The target is a glutathione S-transferase from Rhynchospora.

Target sequence: MLQEAREAFKTLEQALGSKNFFGGDQIGYLDLAIGWYAFWIPIYEEIESVSIVDNKNAPLLKAWFAKILDVDMIKTSLPPRDKVYEFSKHLQAHWRNASPLK

Starting nanobody, numbered sequentially along the chain: EVQLVESGGGLVQAGGSLRLSCVASGIPLELFPTAWYRQPPGNERDWVATIAGQLPIYADSVKGRFTVSRDNAKNTLYLQMNSLEPEDTATYYCWDMMFDIWGQGTLVTVSS

The two are predicted to dock like this:
Amino acid sequence: MLQEAREAFKTLEQALGSKNFFGGDQIGYLDLAIGWYAFWIPIYEEIESVSIVDNKNAPLLKAWFAKILDVDMIKTSLPPRDKVYEFSKHLQAHWRNASPLK
Amino acid sequence: EVQLVESGGGLVQAGGSLRLSCVASGIPLELFPTAWYRQPPGNERDWVATIAGQLPIYADSVKGRFTVSRDNAKNTLYLQMNSLEPEDTATYYCWDMMFDIWGQGTLVTVSS
């Protein structure tokens, strides 16, 4: 499960390559669609005390997290971090007990 | 427990309008991204629109005709579909990015 997540993000890093954004030099639709993960993954990592996207596993994607969160359109549309953190904390037991059922 | 339930599908003539609803329980939609997908008969599921926080994002094929919105008090996601075309015929699903959970779908049929 954790290893599968790391493999998926390595694949995403390879798709990003050396580009600034998935859209190239400018933000494209994929950057908008998955930009929320740049906000949430660090929260999940903090709650679970794990590392999924780091400088060893996916350094280019980690750098992209910082870049995409600094884009004004993304920055102003995000929900409050503390509310997302607190709700995600509430779900922690659910995550640990979740099965592959729907 | 997180659940998503779509409704509002039906038969509509080309050029018509329809509004789909997706009621969520167990997760506040205002905090996490939610999306609409559609699966035309005999085809793969296609992305339609996403709303993340206050940012709506649309596929090119529906831009200008469809509007995604959310009512936080009802924890409900909407898809307003205008200027419907026969190519919009599909089962429409809402999807929660946080839990990778889908609703059961609601069928939209657009007749020519």
């Amino acid at each position: 499960m954790l290893q599968e997540a790391r493999e998926a993000f390595k694949t995403l890093e390879q798709a990003l390559g050396s580009k600034n954004f998935f859209g190239g030099d400018q933000i494209g639709y994929l950057d908008l669609a998955i930009g929320w993960y740049a906000f949430w993954i660090p929260i999940y990592e903090e709650i679970e005390s794990v590392s999924i996207v780091d400088n060893k596993n996916a350094p280019l994607l980690k750098a992209w997290f910082a870049k995409i969160l600094d884009v004004d359109m993304i920055k102003t549309s995000l929900p409050p971090r503390d509310k997302v953190y607190e709700f995600s904390k509430h779900l922690q037991a659910h995550w640990r007990n979740a099965s592959p059922l729907k | 427990e997180v659940q998503l339930v779509e409704s509002g599908g039906g038969l509509v003539q080309a050029g018509g309008s329809l509004r789909l609803s997706c009621v969520a329980s167990g997760i506040p939609l205002e905090l996490f991204p939610t999306a609409w997908y559609r699966q035309p008969p005999g085809n793969e599921r296609d992305w339609v629109a996403t709303i993340a926080g206050q940012l709506p994002i649309y596929a090119d094929s529906v831009k200008g005709r469809f509007t995604v919105s959310r009512d936080n008090a009802k924890n409900t996601l909407y898809l307003q579909m205008n200027s419907l075309e026969p190519e919009d015929t599909a089962t429409y699903y809402c999807w929660d990015m946080m839990f990778d959970i889908w609703g059961q779908g609601t069928l939209v049929t657009v007749s020519s």

Every structure and effect described here comes from computational prediction, and no binding has been measured.

The variant A52P is predicted to leave the stability of the complex about unchanged. Ala52, in the binder's CDR2, only grazes Ser77 of the target, so it has little contact to lose. With proline, which restricts the backbone, the binder cannot be placed with confidence and the new contacts are unknown. The starting design remains the parent.

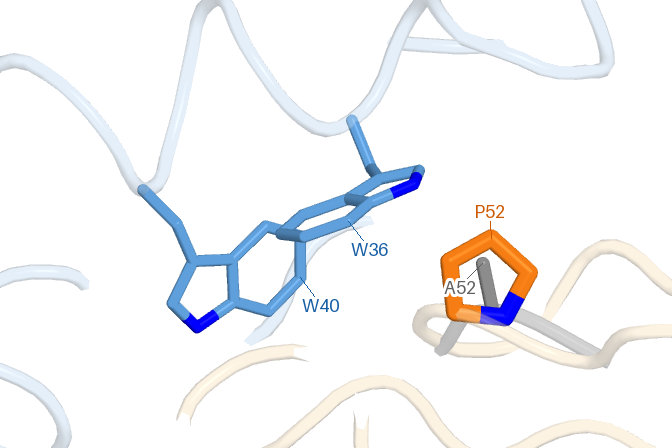
A52P beside target Trp36 and Trp40, with the old side chain in gray, the new one in orange and the target's residues in blue. Dashes in these pictures mark polar contacts in a single prediction; only those that persist from model to model count as bonds in the text.

L31I is predicted to destabilize the complex. Leu31, in CDR1, rests against the target's Lys83, Val84 and Phe87, whereas the isoleucine variant has no reliable binding geometry. The two side chains are equal in size, but isoleucine branches at the β carbon, next to the backbone. This patch may therefore be sensitive to shape as well as hydrophobicity. Leu31 stays.

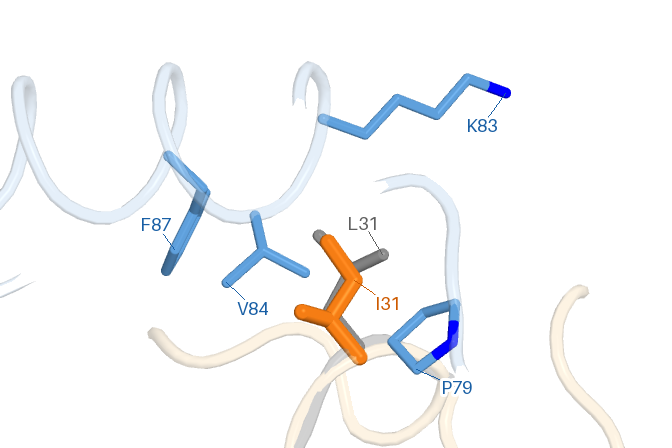
L31I laid onto the parent's pose, near target Pro79, Lys83, Val84 and Phe87.

M98L, in CDR3, has little effect on predicted stability. Met98 lies against Trp40 and Leu91 of the target. Leucine is shorter and less flexible but still suits such nonpolar neighbors, although the modelled arrangement is too uncertain to show whether it reaches them. The parent is kept.

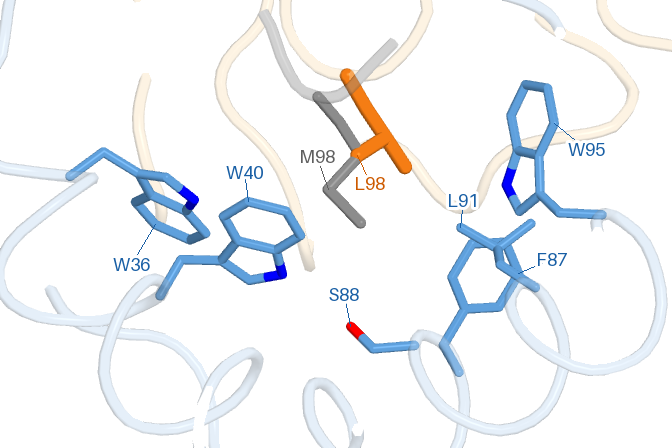
M98L with target Trp40, Phe87, Leu91 and Trp95.

For I57L, the predicted stability is about that of the parent. Ile57 in CDR2 touches the target's Leu32, and leucine extends this contact to Tyr29 and Ala33. Either aliphatic side chain seems to suit this helical surface, and touching more residues does not by itself make a better design. The substitution is not carried forward.

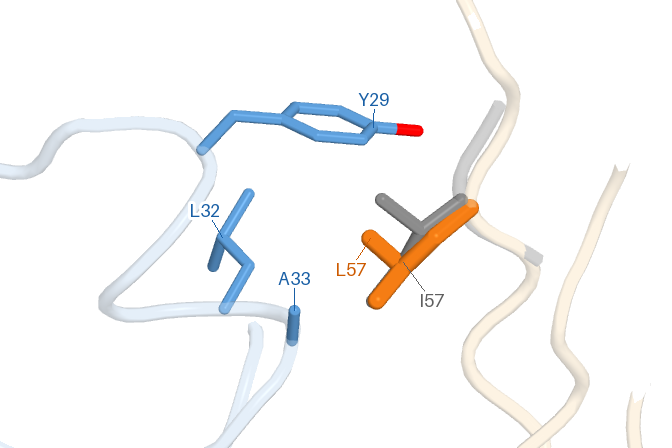
I57L against target Tyr29, Leu32 and Ala33.

F99G is predicted neither to stabilize nor to destabilize the complex appreciably. Phe99 in CDR3 packs against the target's Leu91 and Trp95. Glycine makes no lasting contact, and the binder's Phe32 also loses touch with target Val84. That a whole ring can go at so little cost suggests that Phe99 contributes little in this design. The parent is unchanged.

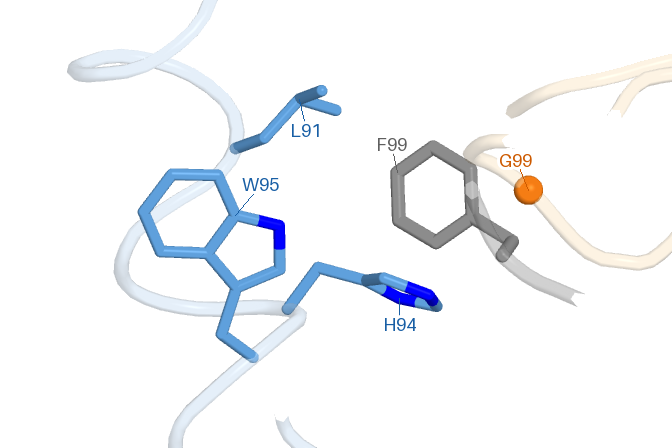
F99G near target Leu91, His94 and Trp95.

Together, L31I and F32L are predicted to destabilize the complex. In the parent, these CDR1 neighbors share the target's Val84 and Phe87, with Leu31 also reaching Lys83 and Phe32 reaching Trp36. The variant's position on the target is uncertain. Since L31I is unfavorable alone, the result says little about losing the ring at position 32. Neither substitution is kept.

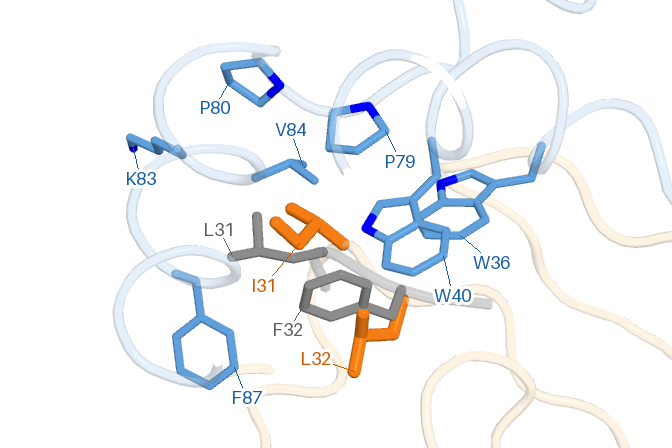
L31I and F32L superimposed on the parent's pose, with target Trp36, Lys83, Val84 and Phe87.

With G53P, predicted stability is essentially the same. Gly53 in CDR2 makes only glancing contact with the target's Ser77. Proline replaces the most flexible backbone with the most constrained one, but no trustworthy structure emerges to show how the loop responds. Gly53 is retained.

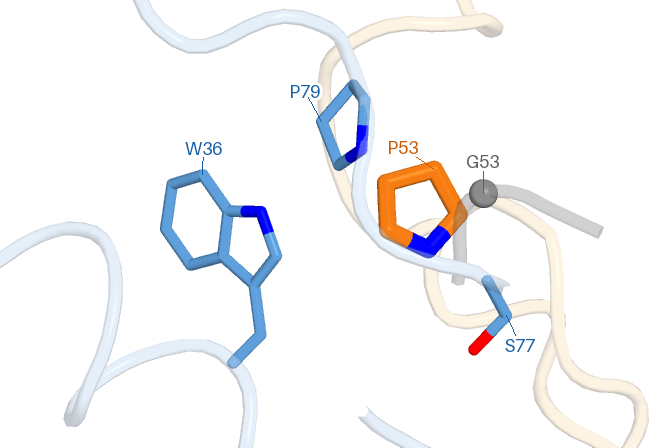
G53P near target Trp36, Ser77 and Pro79.

The substitution P33R is predicted to destabilize the complex. Pro33 in CDR1 sits against the target's Trp36, a good pairing because proline's compact ring can lie on an aromatic face. The arginine variant has no well-defined placement. A long, charged side chain may fit poorly here, or the loop may need proline's rigidity. The parent keeps Pro33.

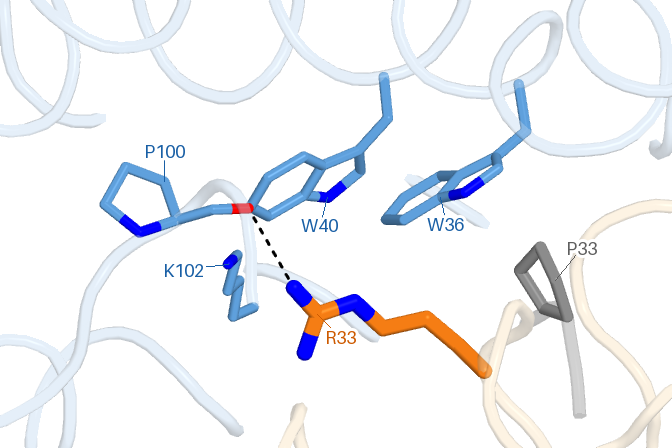
P33R beside target Trp36 and Trp40.

M97W is predicted to stabilize the complex greatly. Met97 in CDR3 contacts only the target's Tyr37. Tryptophan packs against Trp36, Tyr37 and Trp40 and also forms a hydrogen bond to Tyr37. Its broad, rigid indole probably fills this aromatic stretch of helix much better than a slender methionine can. Because the substitution is made alone, the gain can be assigned to it, and this variant becomes the parent.

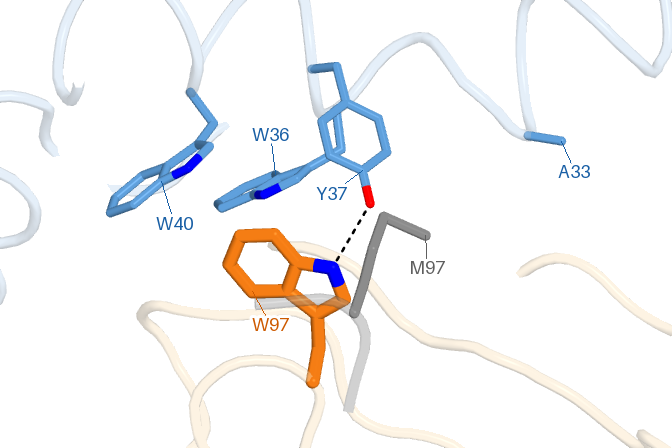
M97W among target Ala33, Trp36, Tyr37 and Trp40.

Combining L31F with the reversion W97M is predicted to destabilize the complex severely. Phe31 keeps leucine's contacts with the target's Lys83, Val84 and Phe87 and adds Pro79. Met97, however, holds only target Trp36, giving up Tyr37, its hydrogen bond and Trp40. Elsewhere, the binder's Ala52 meets Trp36 and its Phe99 meets Trp95, while its Ile27 leaves Phe87. Removing Trp97 is the likely cause of the loss, so the effect of Phe31 remains unresolved. The parent stands.

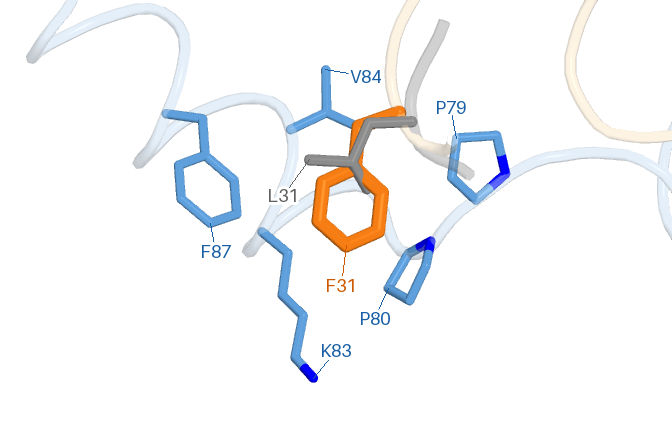
L31F with target Pro79, Lys83, Val84 and Phe87.

M98Y is predicted to stabilize the complex. In the current parent, Met98 touches the target's Trp40, Leu91 and Trp95. Tyrosine keeps Trp40 and Leu91, trades Trp95 for Phe87, and makes a hydrogen bond to Ser88. A ring with a polar tip plausibly suits this site, where a serine lies among hydrophobic residues, and leucine, which brought no gain earlier, offers neither feature. The new parent carries Trp97 and Tyr98.

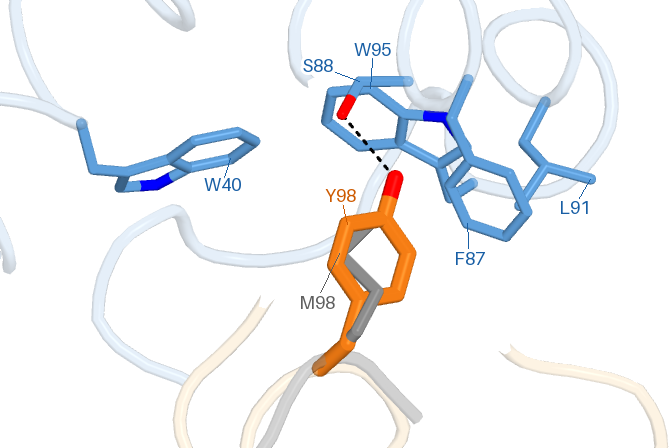
M98Y among target Trp40, Phe87, Ser88, Leu91 and Trp95.

The pair F32I and F99N produces little net change in predicted stability. Ile32 gives up phenylalanine's packing on the target's Trp36, Val84 and Phe87 and merely brushes Trp40. Asn99 exchanges packing on target Leu91 for a hydrogen bond to Trp95. Meanwhile, the binder's Leu31 gains a backbone hydrogen bond to Trp40, Pro33 settles against that same residue, and Ala52 meets Trp36, but Trp97 loses its hydrogen bond to Tyr37. The gains and losses may roughly cancel, and the parent is retained.

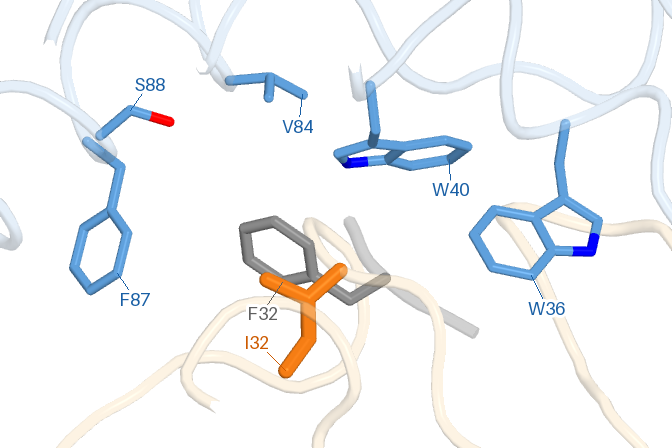
F32I near target Trp36, Trp40, Val84 and Phe87.

A large destabilization is predicted for L55H with D100Q. Leu55 in CDR2 packs on the target's Met73, whereas the more polar histidine barely reaches Met73 and Ser77. The adjacent binder residue, Gln54, loses both its packing on Ser77 and its backbone-to-backbone hydrogen bond with it. In CDR3, Asp100 has no persistent contact, and glutamine only skims target Tyr37. The loosening of CDR2 is the more apparent explanation, though the substitutions are not tested separately. Both are discarded.

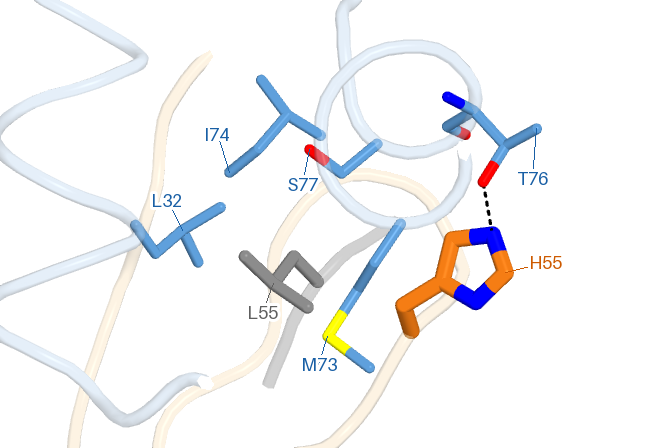
L55H near target Leu32, Met73, Ile74 and Ser77.

L55E together with Y98W is predicted to destabilize the complex strongly. The parent has Leu55 on the target's Met73, and Tyr98 against Trp40, Phe87 and Leu91 with a hydrogen bond to Ser88. For the variant, no dependable contacts can be read. Glutamate would put a charge on a nonpolar surface, while tryptophan would add bulk and remove the hydroxyl. Either could be responsible, and neither is carried forward.

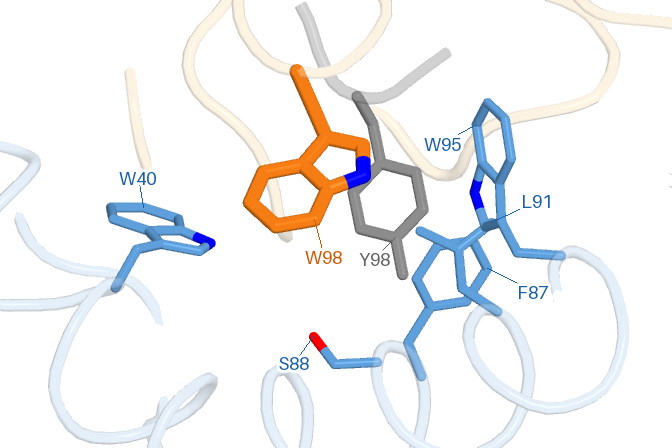
Y98W with target Trp40, Phe87, Ser88 and Leu91.

The variant with L31V and L55Y is predicted to be much less stable than the parent. It replaces both the leucine on the target's Lys83, Val84 and Phe87 and the leucine on Met73, and its docking is uncertain. Valine is shorter than leucine and β-branched like isoleucine, so it may fit poorly at position 31. Tyrosine may also be too large at position 55, but the effects cannot be separated. Both leucines stay.

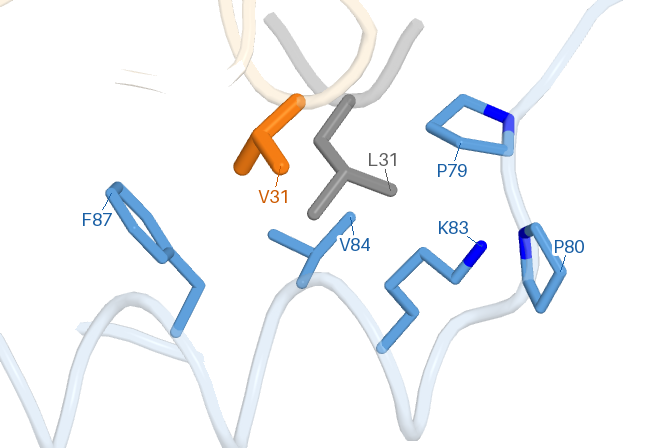
L31V beside target Pro79, Lys83, Val84 and Phe87.

L31I paired with F99L is predicted to destabilize the complex substantially. The parent's contacts, Leu31 with the target's Lys83, Val84 and Phe87 and Phe99 with Leu91, cannot be followed in the poorly defined variant. Ile31 is the stronger suspect, because it is unfavorable alone and position 99 tolerated even glycine in the starting design. A contribution from Leu99 is still possible. The parent does not change.

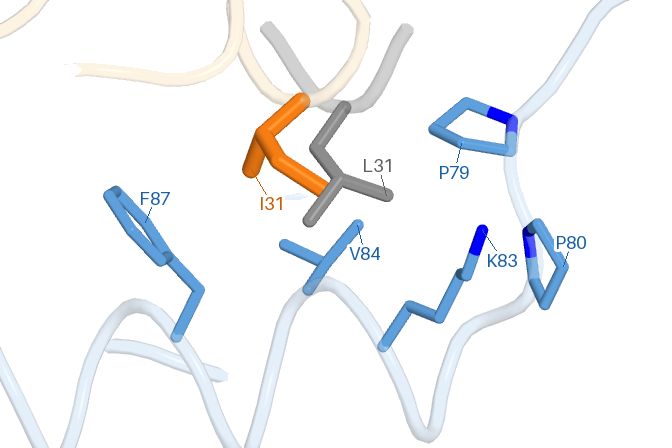
L31I near target Pro79, Lys83, Val84 and Phe87.

F32Y and F99W together are predicted to stabilize the complex. Tyr32 keeps phenylalanine's contact with the target's Phe87, leaves Trp36 and Val84, and forms hydrogen bonds to Ser88, including its backbone. Where Phe99 touched only Leu91, Trp99 spreads along the target helix over Ser88, Leu91, Gln92 and Trp95.

The surrounding contacts shift too. The binder's Val2 reaches Leu91, its Pro33 packs on Trp40, and the backbone of its Leu31 hydrogen-bonds to Trp40. Trp97 loses its hydrogen bond to Tyr37, and Tyr98 moves off Leu91. The added hydroxyl and the larger ring are both plausible sources of the gain, but neither is tested alone. The pair is carried forward in the new parent.

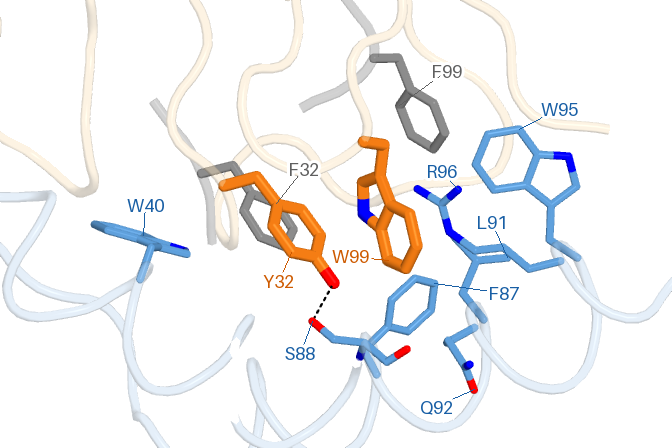
F32Y and F99W with target Trp40, Phe87, Ser88, Leu91, Gln92 and Trp95.

P28V is predicted to destabilize the complex considerably. Proline and valine at this CDR1 position both pack on the target's Phe87, and the only contact lost is between the binder's Val2 and target Leu91. The contacts hardly account for so large an effect. Proline may help by holding the loop in shape. Pro28 is kept.

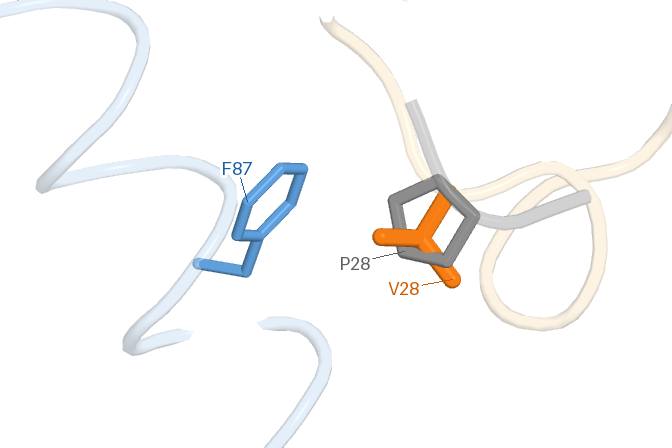
P28V against target Phe87.

The best design overall carries F32Y, M97W, M98Y and F99W. It is predicted to form a far more stable complex than the starting nanobody, with a confidently modelled interface.

Final sequence: EVQLVESGGGLVQAGGSLRLSCVASGIPLELYPTAWYRQPPGNERDWVATIAGQLPIYADSVKGRFTVSRDNAKNTLYLQMNSLEPEDTATYYCWDWYWDIWGQGTLVTVSS

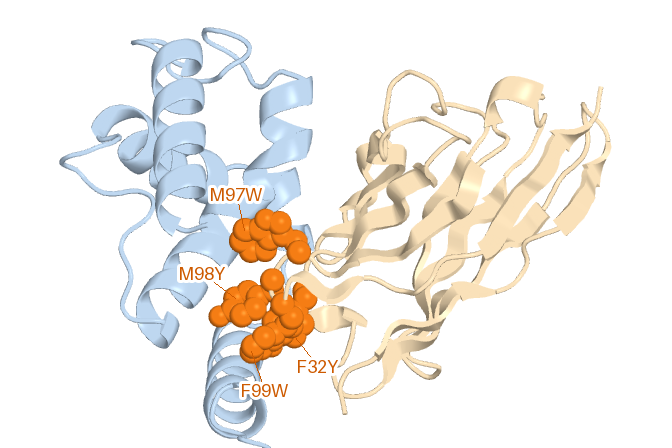
The whole final complex, with the target in pale blue, the binder in pale orange and the side chains that differ from the start as orange spheres.

For this target, the predictions favor aromatic CDR3 side chains laid against its aromatic, largely nonpolar helices. The clearest preference is for tryptophan at binder position 97, which in the final design covers the target's Trp36, Tyr37, Trp40 and Ile41. Tyrosine is favored at 98, where it ends up against Trp40, Tyr44 and Ser88. Packing may matter more than hydrogen bonding at both positions, since the bonds these residues first made do not persist. Binder Tyr32 and Trp99 are favored as a pair, one offering a hydroxyl to target Ser88 and the other a broad ring to the surface from Ser88 to Trp95.

Around this core, the predictions favor keeping the binder's Pro28 on target Phe87, Pro33 on Trp36 and Trp40, and Leu31 on Lys83, Val84 and Phe87. In CDR2, they favor retaining Leu55 on target Met73, next to the backbone hydrogen bond from Gln54 to Ser77, while position 57 accepts either isoleucine or leucine. The substitutions to avoid are valine at 28, β-branched residues at 31, arginine at 33 and a return to methionine at 97. Polar, charged or bulky replacements at 55 and tryptophan at 98 also look unfavorable, though that evidence comes only from paired substitutions.